Student: The target is ferredoxin from Pseudomonas.

Target sequence: MTATTPKRRRGRVAEDEIQSKPEWSQIPEHTRHVMLCTGPRCVQRGALPLWKVLRRELLVANRIETTDGVLLTRSHCQFPCNLGPVLTVYPDRCWYRVANAEDAQRLVREHLIEGQPVPDLLLNGQVS

Starting binder: SDSILVEFEDKNGNDYNFLLLYSDGTAKLMTDDHTYEAEYELIKDGSVIKVEADGKKIYIILEQ

Backbone model:
């Protein structure tokens, strides 16, 4: 399977019936649960642009809520906010600092697609 | 490329939402709360995307 880079465009919602009544009562399929802190300190450190990168890269790779993919969640403070932006991957139990878009792209490619933790992004004091 | 990725701002001002359009008329719609398998149609001479997911509709105005 050959990955292709889609042509990019921008838009805005004019009318939206889908968002008025979400009806989800099921846990989506996933192998990994990935949580990015978007609490105030992590947002001040740039978490929202990183959230956007994660969503984009996982969507294009067809890994959003798939059997071999990712349930992607924003969380409030996950405790080590001074080390943020903080991202966690479970069940692998990996805690990362994601400082920029390149780090987010590496985590998606190397850990979330290829299955290999990215050691240089791991927070110190990581428990096995 | 065989697909178009539309980054879009929702009514709450959130700009981390995406619509991935495939040439066969299908799409993946990623909103703030859910991801949907969808179908789409270009309307208004290609300036607006009409997206249908599970019988519901969203309209996205493309920027120049």
């Amino acid at each position: 399977m050959t990955a292709t880079t889609p042509k990019r465009r921008r838009g805005r919602v004019a009318e939206d019936e889908i968002q008025s009544k979400p009806e989800w009562s099921q846990i989506p399929e996933h192998t990994r649960h990935v949580m990015l802190c978007t609490g105030p300190r992590c947002v001040q450190r740039g978490a929202l642009p990183l959230w956007k990168v994660l969503r984009r890269e996982l969507l294009v790779a067809n890994r959003i809520e798939t059997t071999d993919g990712v349930l992607l969640t924003r969380s409030h403070c996950q405790f080590p906010c001074n080390l943020g932006p903080v991202l966690t991957v479970y069940p692998d139990r990996c805690w990362y600092r994601v400082a920029n878009a390149e780090d987010a792209q590496r985590l998606v490619r190397e850990h979330l697609i290829e299955g290999q933790p990215v050691p240089d992004l791991l927070l110190n004091g990581q428990v096995s | 490329s065989d697909s178009i990725l539309v980054e879009f701002e929702d009514k709450n001002g959130n700009d981390y939402n995406f619509l991935l359009l495939y040439s066969d008329g299908t799409a993946k719609l990623m909103t703030d709360d859910h991801t949907y398998e969808a179908e789409y149609e270009l309307i208004k001479d290609g300036s607006v995307i009409k997206v249908e997911a599970d019988g519901k509709k969203i309209y996205i105005i493309l920027e120049q």

All structures and binding effects here are predictions, so experiments might show something different.

What happens with the binder replacement Lys57 to Thr?

Tutor: Lys57, in strand 6, makes a backbone hydrogen bond with target Glu17. Predicted binding is essentially unchanged, so the starting design remains the running best. Threonine keeps that bond, which probably has little need of the lysine side chain.

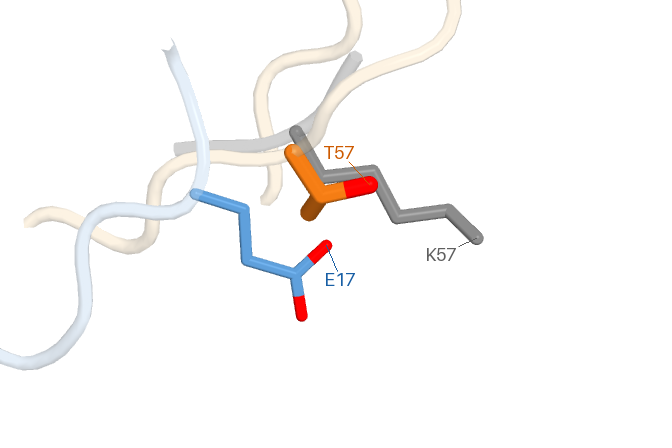
Lys57 to Thr beside target Glu17, with the old side chain gray, the new one orange and target residues blue. Only one of the repeated predictions is pictured each time, with dashes for its possible hydrogen bonds; some don't hold up in repeat predictions, and the text doesn't count them.

Student: What about Lys28 to Arg with Tyr59 to Lys?

Tutor: Lys28, in strand 3, touches target Leu59 and hydrogen-bonds to Asn62. Tyr59 pairs with the target backbone at Ala14 and Glu15. This variant is a better predicted binder and becomes the running best. Arg28 still touches target Leu59 but now bonds to the Ile64 backbone, while Lys59 keeps the pairing and adds a salt bridge to target Glu15. Matching that negative charge plausibly helps, though either replacement could be responsible.

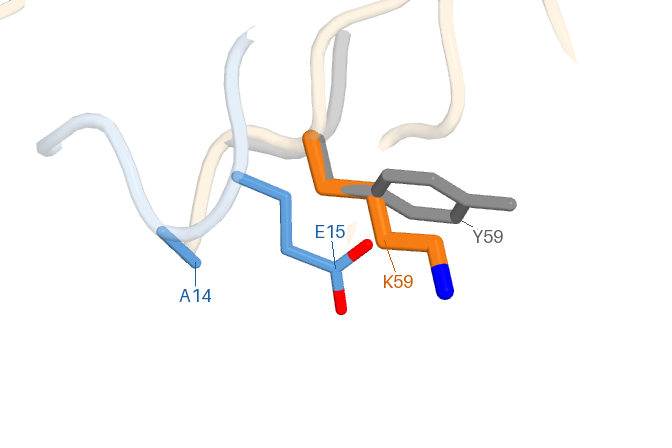
Tyr59 to Lys, with target Ala14 and Glu15.

Student: And His34 to Tyr, Ile60 to Trp and Glu63 to Trp?

Tutor: On the target, His34 hydrogen-bonds to Trp24, Ile60 rests against Gly11, and Glu63 bonds to Arg9 and Arg10. Predicted binding is greatly reduced. Tyr34 touches target Glu23 instead, neither new tryptophan holds a steady contact, and binder Glu9 loses its backbone bond to target Gly11. The added bulk may disturb the strand pairing.

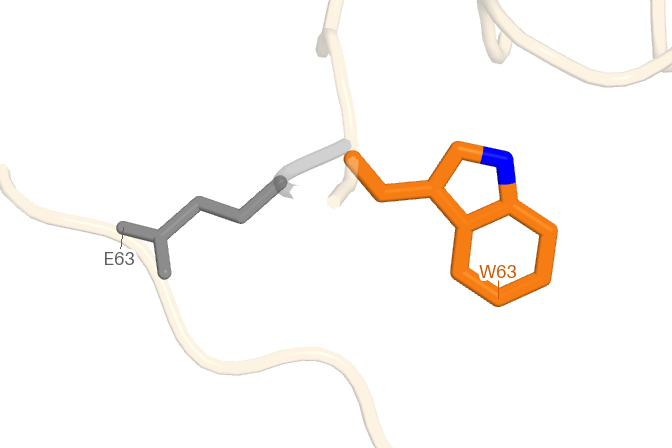
Glu63 to Trp, with the earlier binder superimposed on the variant's pose.

Student: How do Tyr16 to Asp and Ile58 to Leu fare?

Tutor: Loop residue Tyr16 lies against target Trp51, Lys52 and Arg55 and bonds to Arg74. Ile58 touches target Val13 and Asp16. The pair is computed to be unfavorable. Leu58 keeps the same partners. The new aspartate forms a salt bridge with target Arg74 but stops packing against Lys52 and Arg55, suggesting that charge cannot make up for the ring's broad surface.

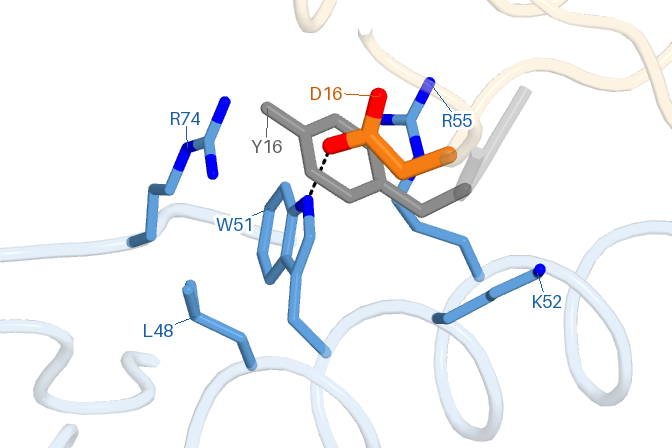
Tyr16 to Asp among target Leu48, Trp51, Lys52, Arg55 and Arg74.

Student: What about Phe18 to Val, Asp32 to Glu and Leu62 to Phe?

Tutor: Phe18, in strand 2, covers the target helix at Lys52, Arg55, Arg56 and Leu59. Asp32 pairs with target Arg74, and Leu62 touches target Arg9. This is a far poorer predicted binder, with no reliable placement from which to read contacts. Valine may be too short to cover the helix, but the replacements cannot be judged separately.

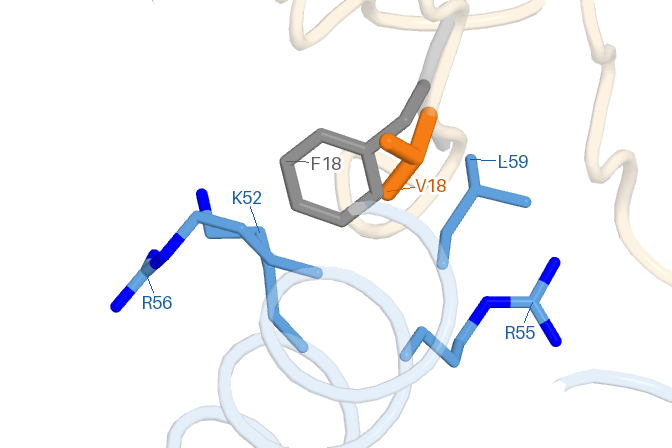
Phe18 to Val, with target Lys52, Arg55, Arg56 and Leu59.

Student: Suppose Lys57 to Thr, Ile58 to Leu and Lys59 to Tyr come together?

Tutor: These strand 6 residues run along target Val13 through Glu17, with Lys59 supplying the salt bridge to Glu15. The combination is expected to hurt. Tyr59 loses both that bridge and the backbone bond to Glu15, Thr57 only grazes the target, and Leu58 trades target Asp16 for Ile18. Since Thr57 alone is tolerated in the starting design, losing the charge at 59 is a plausible cause.

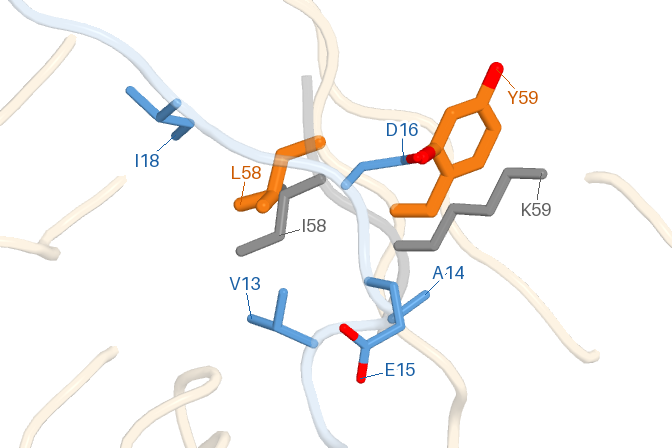
Lys59 to Tyr and Ile58 to Leu, with target Val13 through Asp16 and Ile18.

Student: What do Ile4 to Thr, Thr31 to Tyr and Ile61 to Glu do?

Tutor: Ile4 touches target Arg9, and Thr31's backbone bonds to target Arg55. Ile61 pairs with target Arg12 and packs against it and Ala14. Predicted binding is improved, and all three carry forward. Tyr31 reaches from strand 3 to target Asp16, Ile18 and Gln19, hydrogen-bonding to both polar residues. Thr4 touches target Lys7, and Glu61 keeps only the backbone bond. Tyrosine's reach may explain the gain, though no variant isolates it.

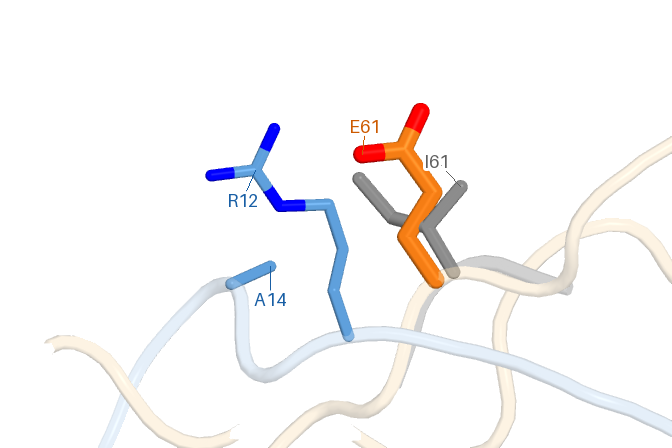
Ile61 to Glu beside target Arg12 and Ala14.

Student: And Phe18 to Met alone?

Tutor: In the running best, Phe18 rests on target Lys52, Arg55 and Arg56. The replacement is computed to be about neutral, so phenylalanine stays. Methionine covers target Arg55, Arg56 and Leu59, suggesting that another large hydrophobic side chain can serve.

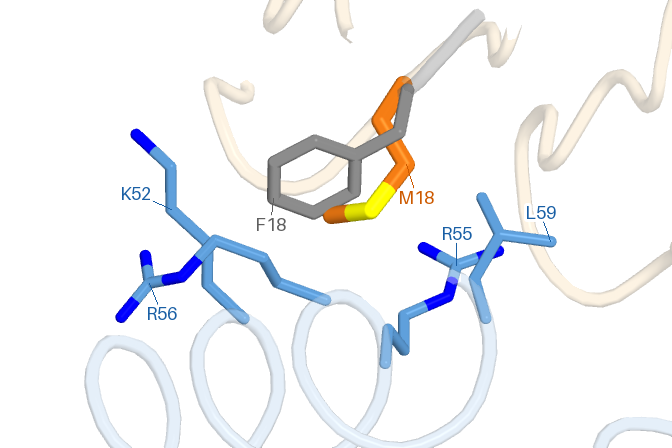
Phe18 to Met, with target Lys52, Arg55, Arg56 and Leu59.

Student: What about Arg28 to Phe, Tyr31 to Arg and Leu62 to Phe?

Tutor: Arg28 contacts target Leu59 and Ile64, Tyr31 meets target Asp16, Ile18 and Gln19, and Leu62 touches target Arg9. This set is expected to reduce affinity sharply. The modelled complex is too uncertain to assign contacts. Both variants containing Phe62 behave this way, which makes it suspect, but losing the hydrogen bonds of Arg28 and Tyr31 could also matter.

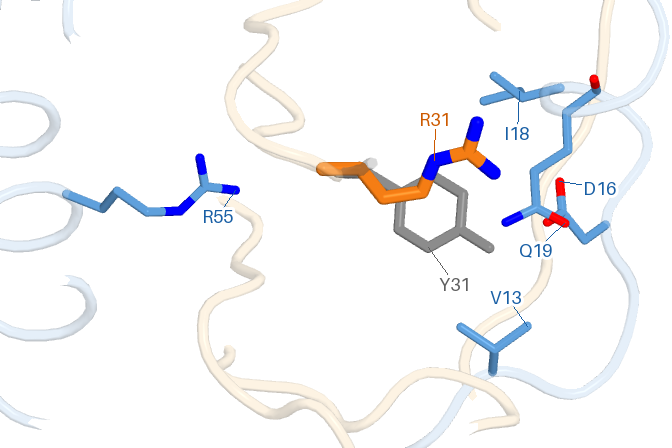
Tyr31 to Arg, overlaid on the earlier pose, with target Val13, Asp16, Ile18, Gln19 and Arg55.

Student: How about Asp2 to Arg, Leu5 to Lys and Tyr36 to Phe?

Tutor: Asp2 has no lasting contact. Leu5, in strand 1, pairs with target Lys7 and Arg9 and touches Pro6, Arg56 and Val60, while Tyr36 touches target Ile18. Predicted binding is roughly unchanged, and the running best stands. The binder shifts, leaving Arg2 free and Lys5 scarcely engaged. Phe36 adds target Lys21 and Trp24, and binder Asp15 gains a salt bridge to target Arg10, so gains may offset losses.

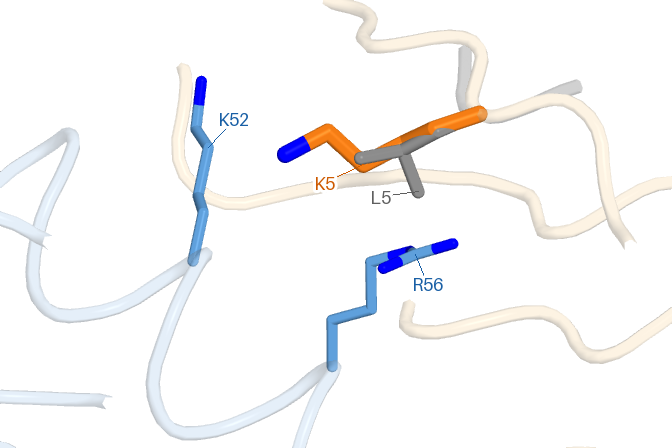
Leu5 to Lys near target Lys52 and Arg56, with the earlier binder superimposed on the variant's pose.

Student: What does Lys56 to Arg do?

Tutor: Binder Lys56, in strand 6, lies against target Glu17, Ile18 and Lys21. The replacement is expected to enhance affinity and joins the running best. The arginine forms a salt bridge with target Asp16 and still touches Ile18. Nearby, binder Gly55 gains backbone bonds to target Gln19 and Ser20, and binder Asp54 bonds to the backbone of target Glu23. Arginine's broad charged group may help settle this target segment against the binder's loop.

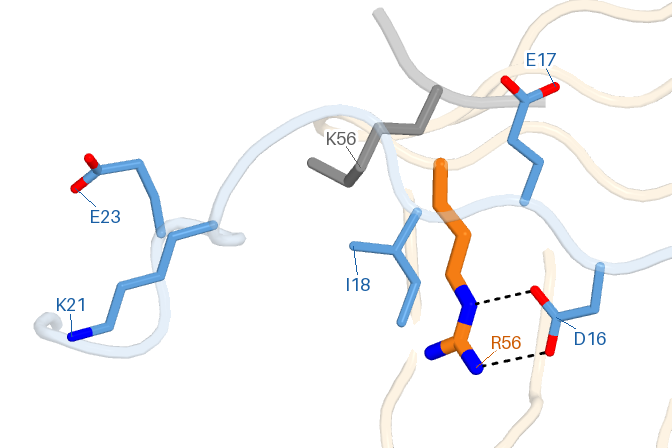
Lys56 to Arg among target Asp16, Glu17, Ile18, Lys21 and Glu23.

Student: And Tyr36 to Trp with Lys59 to Arg?

Tutor: Tyr36, in strand 4, now touches target Trp24, while Lys59 bonds to target Ala14 and Glu15. The variant is a comparable predicted binder and is not kept. Trp36 has no steady partner, but Arg59 preserves the backbone bonds and salt bridge, so either positive side chain seems adequate.

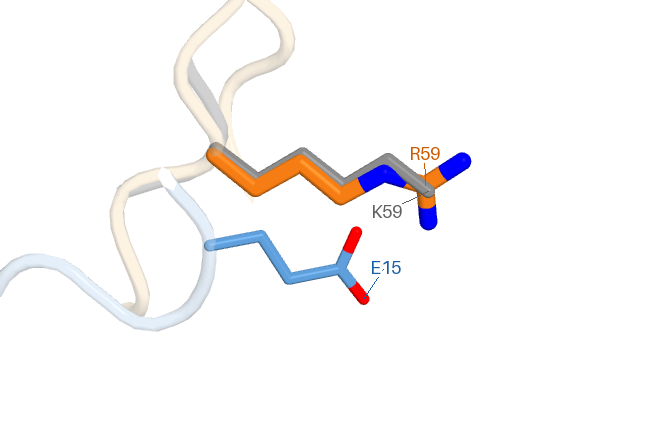
Lys59 to Arg beside target Glu15.

Student: What about Phe8 to Met and Asn17 to Leu?

Tutor: Phe8, in strand 1, sits on target Gly11 and Val13, while Asn17 just brushes target Arg55. The pair is computed to be strongly unfavorable. Met8 only skims target Gly11, Leu17 hardly reaches target Val13, and binder Lys11 loses Val13 too. The flat ring may be needed to seat this target strand, although Leu17 could share the blame.

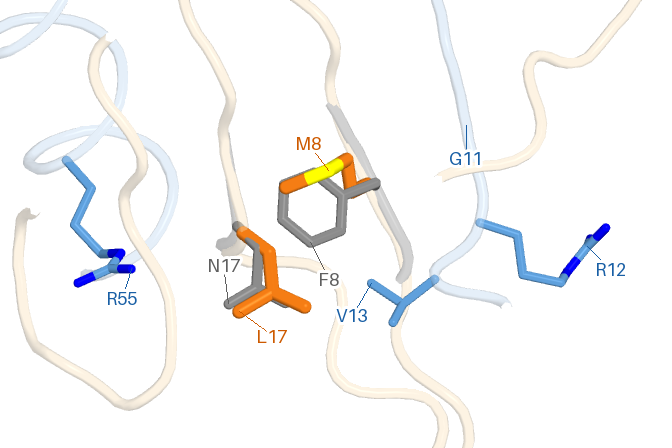
Phe8 to Met and Asn17 to Leu, with target Gly11, Arg12, Val13 and Arg55.

Student: How does Ile58 to Leu do by itself?

Tutor: Ile58 touches target Val13. Predicted binding is about the same, and isoleucine stays. Leucine touches target Asp16 instead, apparently an even trade. This suggests that the earlier losses in variants containing Leu58 owe more to their other replacements.

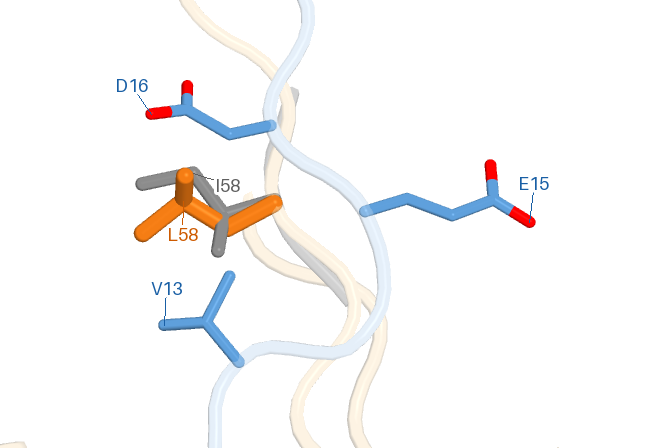
Ile58 to Leu, with target Val13, Glu15 and Asp16.

Student: And Ser3 to Glu?

Tutor: Ser3, in strand 1, pairs with the backbone of target Lys7. The replacement is expected neither to help nor to hurt, and is left out. Glutamate keeps the same bond, so the side chain probably matters little.

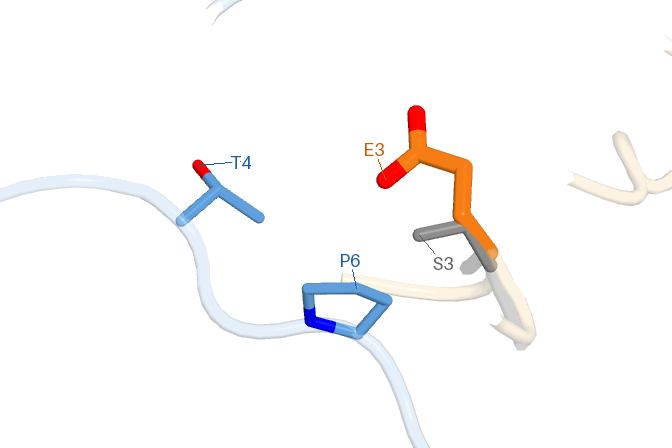
Ser3 to Glu near target Thr4 and Pro6.

Student: What about Asp54 to Ser?

Tutor: Loop residue Asp54 touches target Pro22 and bonds to the Glu23 backbone. The computed effect is about neutral, so the running best holds. Serine makes only glancing contact with both, implying that aspartate's contacts contribute little.

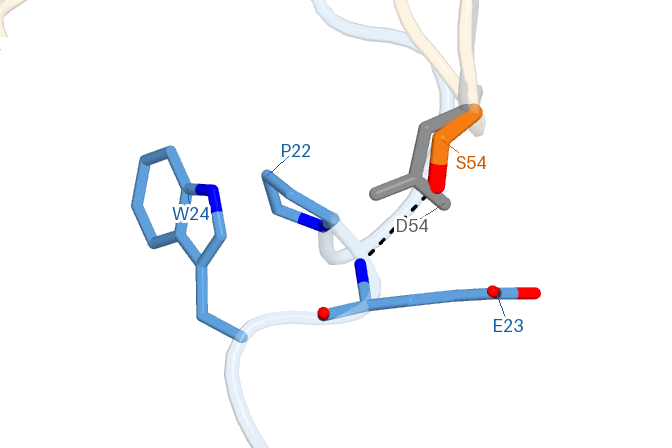
Asp54 to Ser, with target Pro22, Glu23 and Trp24.

Student: And Ser3 to Glu, Lys11 to Leu and Ile58 to Leu together?

Tutor: Ser3 pairs with target Lys7, while Lys11 and Ile58 both touch target Val13. Predicted binding is effectively unchanged, and none carries forward. Glu3 keeps its backbone bond, Leu58 moves to target Asp16, and Leu11 still meets Val13, a contact that likely needs only a hydrocarbon surface.

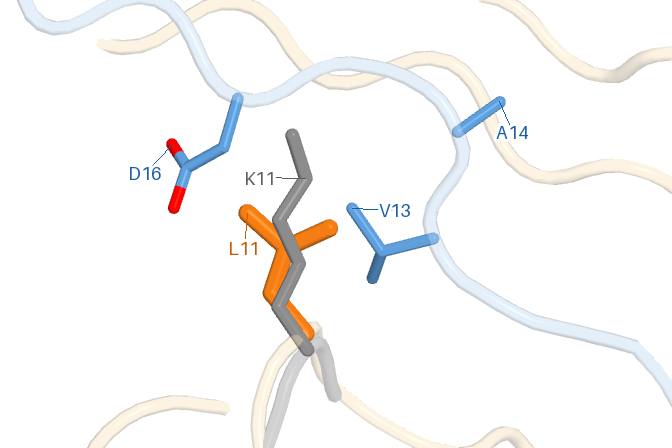
Lys11 to Leu, with target Val13, Ala14 and Asp16.

Student: Which design is best overall?

Tutor: It carries Ile4 to Thr, Lys28 to Arg, Thr31 to Tyr, Lys56 to Arg, Tyr59 to Lys and Ile61 to Glu. It is a far better predicted binder than the start, with a confidently modelled interface.

Final binder: SDSTLVEFEDKNGNDYNFLLLYSDGTARLMYDDHTYEAEYELIKDGSVIKVEADGRKIKIELEQ

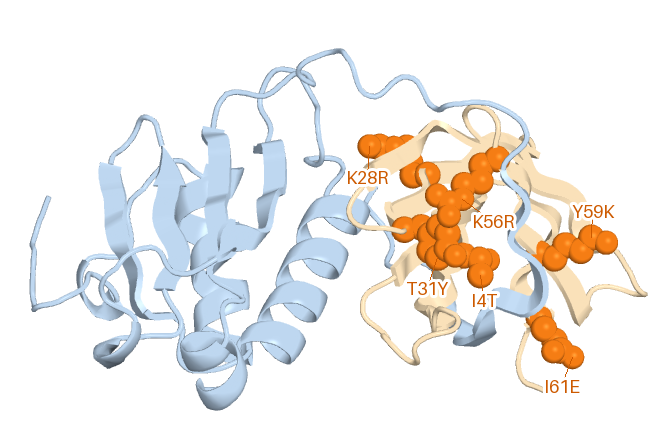
The final complex, with the target pale blue, the binder pale orange and the replaced side chains as orange spheres.

Student: What does this target want from a binder?

Tutor: The predictions favor backbone pairing of binder strands 1 and 6 with the target's extended stretch from Lys7 to Glu17. They also favor positive side chains facing its acidic part: arginine at binder position 56 for target Asp16, and lysine or arginine at 59 for target Glu15. Binder Tyr31 and Arg28 add hydrogen bonds and packing, though each arrives with other replacements.

Against the target helix, the predictions favor an aromatic ring at binder position 16 and a large hydrophobic side chain, phenylalanine or methionine, at 18. Binder Phe8 appears worth keeping over target Gly11 and Val13, whereas positions 3, 11, 54, 57 and 58 tolerate some change.

The replacements to avoid, judged only in combinations, are bulky aromatics at binder positions 60, 62 and 63, small side chains at 16 or 18, and loss of the ring at 8 or the positive charge at 59.